Researcher: The target is from human DDX59, a probable RNA helicase: NVRQIILWVEDPAKKKKLFEILNDKKLFKPPVLVFVDCKLGADLLSEAVQKITGLKSISIHSEKSQIERKNILKGLLEGDYEVVVSTGVLGRGLDLISVRLVVNFDMPSSMDEYVHQIGRVGRLGQNGTAITFINNNSKRLFWDIAKRVKPTGSILPPQLLNSP

The starting antibody Fv is: VH: QVQLQESGPGLVKPSQTLSLTCTVSGYTFTDYWIHWVRQAPGQGLEWMGIINPSGGYTSYAQKFKDRLTISKDTSKNQVVLTMTNMDPVDTATYYCARLHFDFSDYYFDYWGHGTLVTVSS VL: DIVMTQTPLSLPVTPGEPASISCRASQSVSRYLAWYQQKPGQAPRLLIYDASNRATGIPPRFSGSGYGTDFTLTINNIESEDAAYYFCQQRSDYPLTFGEGTKVEIK

Where do they meet?

Modeller: At a helical patch around target Leu40, Leu44 and Ala48, bordered by charged residues including Lys15, Asp37 and Glu47. All structures and outcomes here are predictions, untested by experiment. Numbering is sequential along each chain, and residues without a chain label are the target's.

Researcher: What is your verdict on methionine in place of heavy-chain Phe101 with asparagine in place of light-chain Arg31?

Modeller: Neutral; predicted binding is flat, so the start remains our reference, the best design so far. Methionine touches Leu44 instead of Ala48, while asparagine gives up the Asp11 salt bridge.

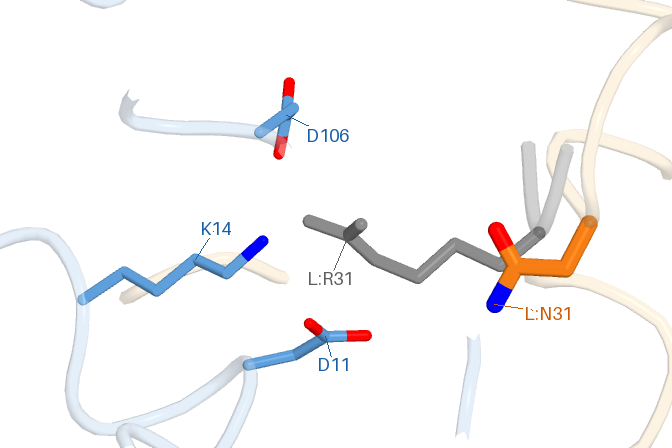
Asparagine (orange) in place of light-chain Arg31 (gray), with target Asp11, Lys14 and Asp106 (blue). The close-ups each come from a single predicted structure, whose polar contacts are dashed; the text counts only contacts that most of the models share.

Researcher: Phenylalanine in place of heavy-chain Tyr106: gain, loss or wash?

Modeller: A predicted wash. The ring keeps Leu44 and trades Lys15 for Leu40 and Gly41, suggesting the hydroxyl is dispensable.

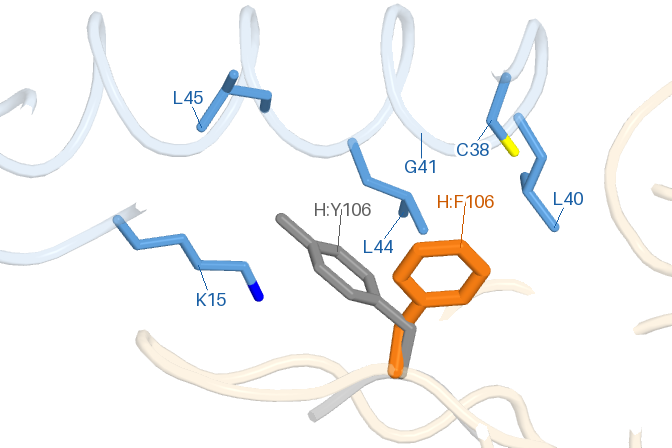
Phenylalanine at heavy-chain 106, with Lys15, Leu40 and Leu44.

Researcher: Should I worry about glycine in place of heavy-chain Asp105 with glutamate in place of light-chain Asp50?

Modeller: No, predicted binding improves, making this the reference. Neither position makes much contact before or after, but heavy-chain Phe101 now reaches Lys15. Glycine's flexibility may help the loop settle, though neither substitution is isolated.

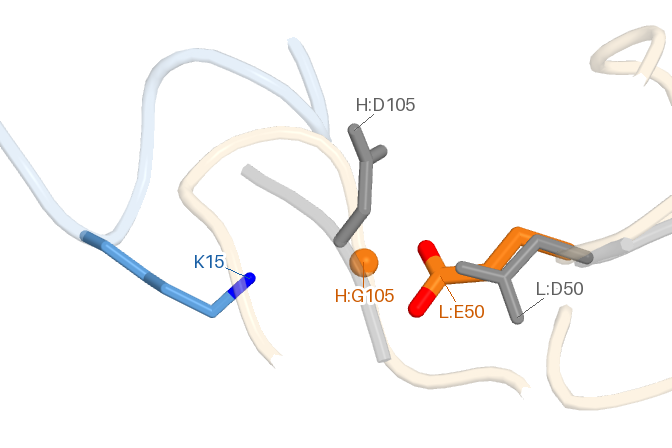
Glycine at heavy-chain 105 and glutamate at light-chain 50, with Lys15.

Researcher: True or false: undoing both, with tryptophan in place of heavy-chain Phe101, weakens binding.

Modeller: True, as modelled. Tryptophan keeps Ala48 but loses Lys15 and Leu44. The reversions could also explain the decline.

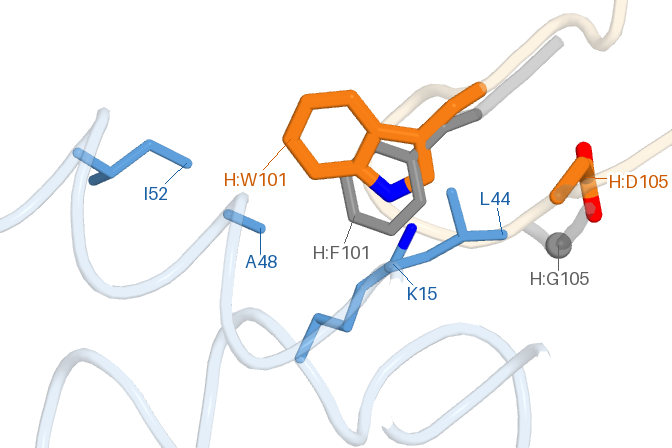
Tryptophan at heavy-chain 101 and aspartate at heavy-chain 105, with Lys15, Leu44 and Ala48.

Researcher: Would aspartate in place of heavy-chain His100, phenylalanine in place of heavy-chain Tyr106 and aspartate in place of light-chain Glu50 hurt the grip?

Modeller: Yes, predicted binding weakens. The ring loses Lys15, while the other two positions lack steady contacts either way. The cause is unresolved.

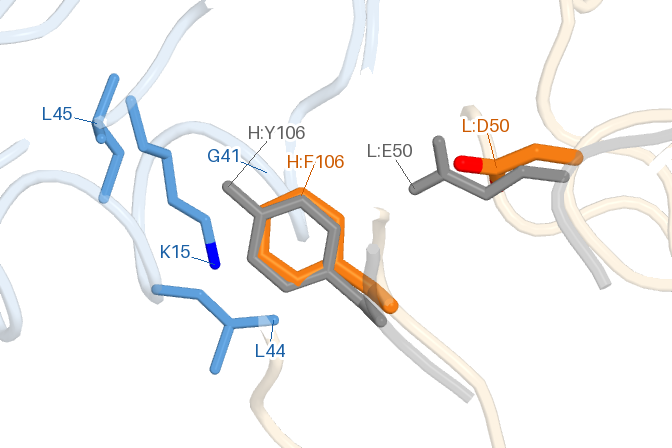
Phenylalanine at heavy-chain 106 and aspartate at light-chain 50, with Lys15, Gly41 and Leu44.

Researcher: Briefly: asparagine in place of light-chain Arg31, alone?

Modeller: Little predicted effect. A hydrogen bond to Asp11 replaces salt bridges to Asp11 and Asp106. Removing a positive charge near Lys14 may offset that loss.

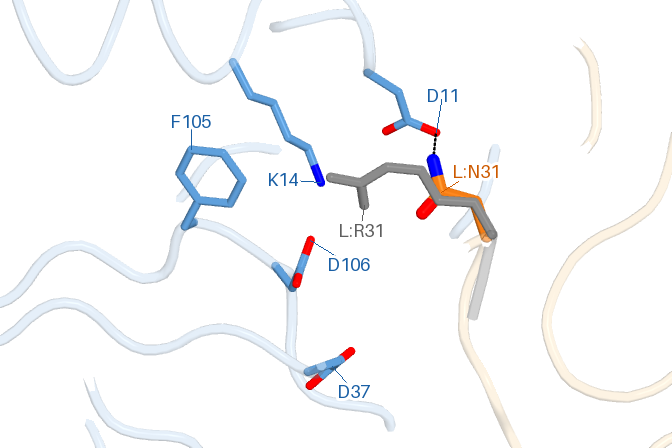
Asparagine at light-chain 31, with Asp11, Lys14 and Asp106.

Researcher: Your verdict on lysine in place of heavy-chain Ser59 with methionine in place of heavy-chain Ser104?

Modeller: Unfavourable; computed binding falls. Lysine forms a salt bridge with Glu63, serine's former hydrogen-bond partner, and methionine reaches Pro12. But heavy-chain Trp33 loses Leu40 and Asp43, and heavy-chain Phe101 loses Leu44. Central packing may outweigh these peripheral gains.

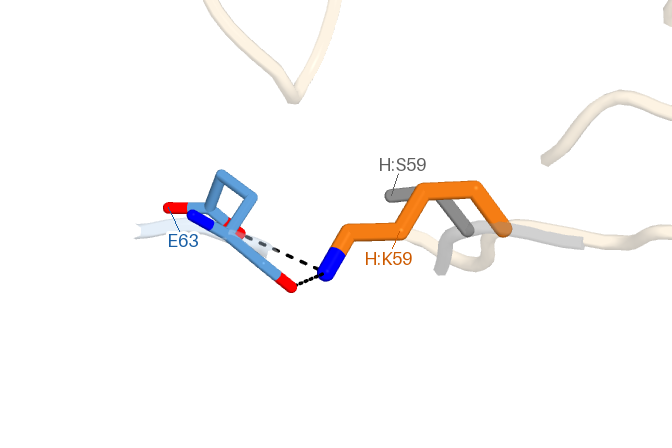
Lysine at heavy-chain 59, with Glu63.

Researcher: Aspartate in place of light-chain Glu50 with serine in place of light-chain Arg91: gain, loss or wash?

Modeller: A predicted gain, and the new reference. The contacts don't explain it: neither acid engages the target steadily, and serine, like arginine, only grazes Cys38 and Leu40.

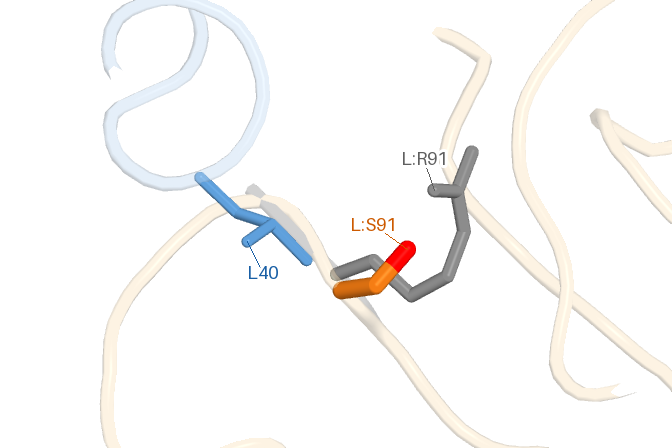
Serine at light-chain 91, with Leu40.

Researcher: I'm worried about lysine in place of light-chain Ser30. Should I be?

Modeller: Yes, binding is predicted to worsen. Serine hydrogen-bonds to Asp37; lysine lies against it and bonds to its backbone. Meanwhile heavy-chain Trp33 and heavy-chain Leu99 lose Leu40, and the former also loses its Glu47 hydrogen bond. The longer side chain may shift the interface.

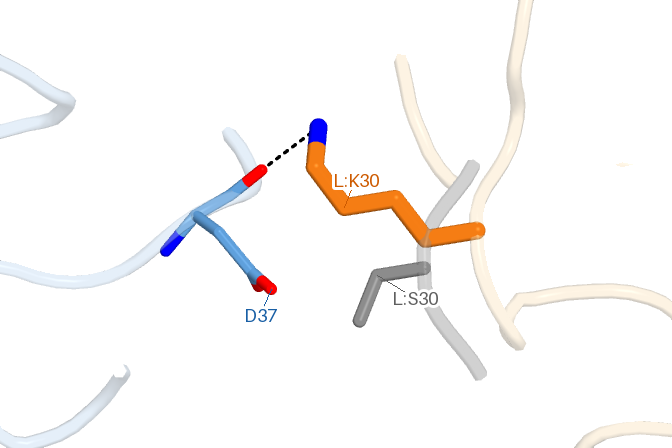
Lysine at light-chain 30, with Asp37.

Researcher: True or false: histidine in place of heavy-chain Tyr57 with glutamate in place of heavy-chain Tyr106 weakens binding.

Modeller: False; predicted binding holds, and the reference stays. Glutamate keeps Leu44 and exchanges Leu40 and Gly41 for a Lys15 salt bridge, perhaps an even trade. Histidine loses only glancing contacts.

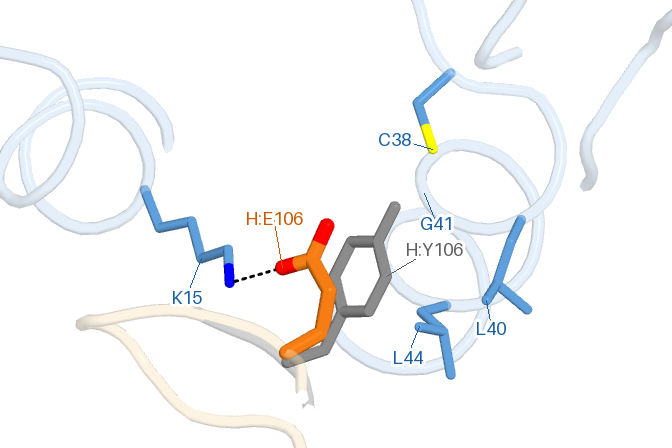
Glutamate at heavy-chain 106, with Lys15, Leu40 and Leu44.

Researcher: Would lysines in place of light-chain Ser30 and light-chain Arg31 hurt?

Modeller: Yes, modelled binding weakens. The first again bonds to Asp37's backbone; the second keeps the Asp11 salt bridge but loses Asp106. Heavy-chain Trp33 again leaves Leu40, as with the first lysine alone.

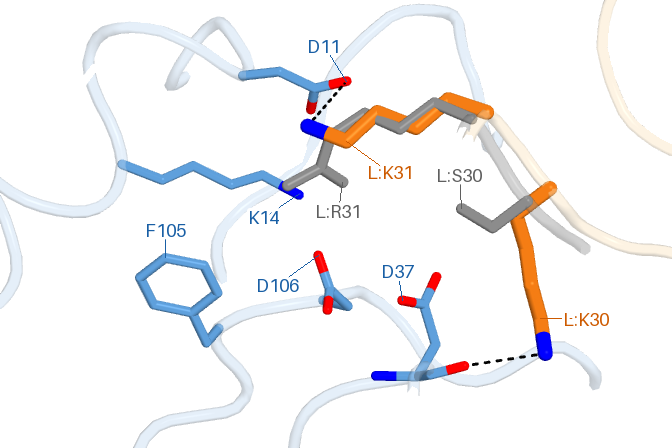
Lysines at light-chain 30 and 31, with Asp11, Asp37 and Asp106.

Researcher: Briefly: phenylalanine in place of heavy-chain Tyr106 with arginine in place of light-chain Ser91?

Modeller: Little predicted change, so neither is kept. Phenylalanine adds Cys38, arginine remains marginal, and two light-chain hydrogen bonds to Asp37 disappear. This round leaves serine's contribution to the earlier gain uncertain.

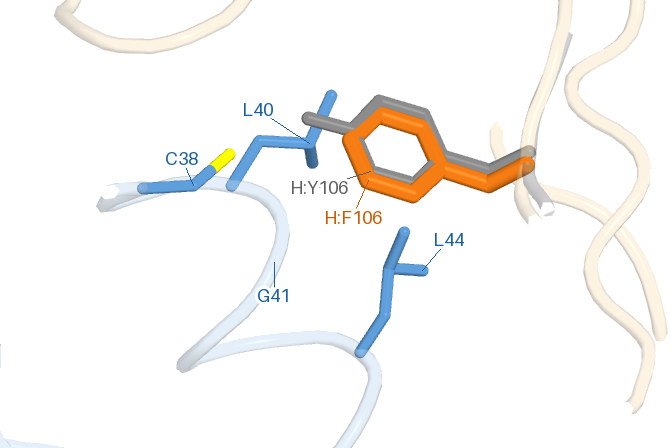
Phenylalanine at heavy-chain 106, with Cys38, Leu40 and Leu44.

Researcher: Your verdict on tryptophan in place of heavy-chain Phe101 with glutamate in place of heavy-chain Tyr106?

Modeller: Favourable; predicted binding rises, and this becomes the reference. The larger ring keeps Lys15, Leu44 and Ala48 and adds Ile52. Glutamate again trades some packing for a salt bridge with Lys15, which also bonds to the backbone of heavy-chain Gly105. Neither substitution brought a gain with earlier partners, so they may work together.

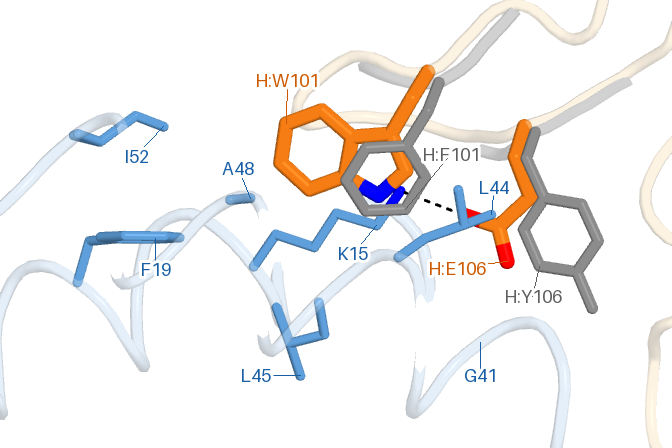
Tryptophan at heavy-chain 101 and glutamate at heavy-chain 106, with Lys15, Leu44, Ala48 and Ile52.

Researcher: Tyrosine in place of heavy-chain Trp101 with lysine in place of light-chain Arg31: gain, loss or wash?

Modeller: A large predicted loss. The antibody can no longer be placed reliably, so contacts cannot explain it. Losing tryptophan's broad packing or arginine's two salt bridges might contribute.

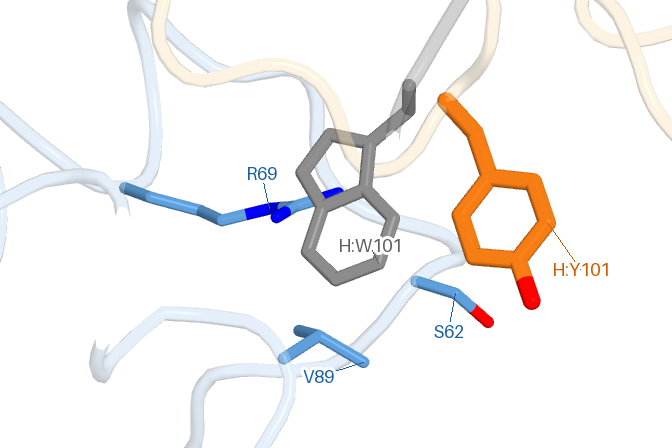
Tyrosine at heavy-chain 101, with the old binder overlaid on the new pose and Ser62, Arg69 and Val89 drawn.

Researcher: Which design is best overall?

Modeller: The one with heavy-chain Trp101, Gly105 and Glu106, plus light-chain Ser91, predicted to be far better than the start: VH: QVQLQESGPGLVKPSQTLSLTCTVSGYTFTDYWIHWVRQAPGQGLEWMGIINPSGGYTSYAQKFKDRLTISKDTSKNQVVLTMTNMDPVDTATYYCARLHWDFSGEYFDYWGHGTLVTVSS VL: DIVMTQTPLSLPVTPGEPASISCRASQSVSRYLAWYQQKPGQAPRLLIYDASNRATGIPPRFSGSGYGTDFTLTINNIESEDAAYYFCQQSSDYPLTFGEGTKVEIK

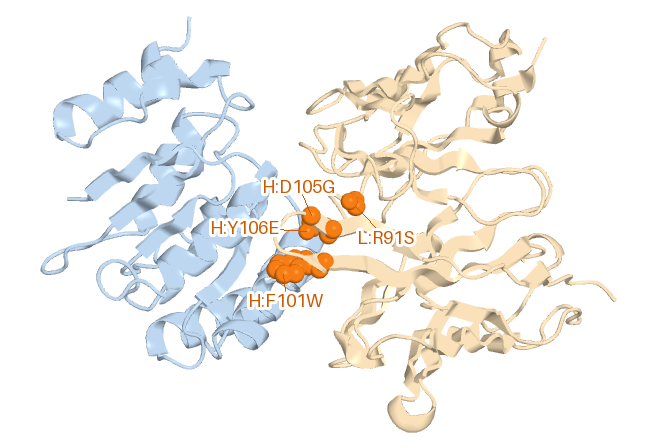
The final complex, target pale blue and binder pale orange, with changed side chains as orange spheres.

Researcher: What does this target want?

Modeller: The predictions favour hydrophobic cover over Leu40, Leu44, Ala48 and Ile52, supplied by aromatics at heavy-chain 33, 101 and 103 and leucine at heavy-chain 99. Around Lys15 they favour backbone hydrogen bonds and, alongside heavy-chain Trp101, an acid at heavy-chain 106.

Polar partners line the rim, though most were never varied: heavy-chain Trp33 and Asn52 for target Glu47, light-chain Ser30 and Tyr32 for target Asp37, light-chain Asp93 for target Lys39, and light-chain Tyr94 for target Asp43.

The predictions disfavour lysine at light-chain 30, peripheral contacts gained at the expense of central packing, and especially tyrosine at heavy-chain 101 combined with lysine at light-chain 31.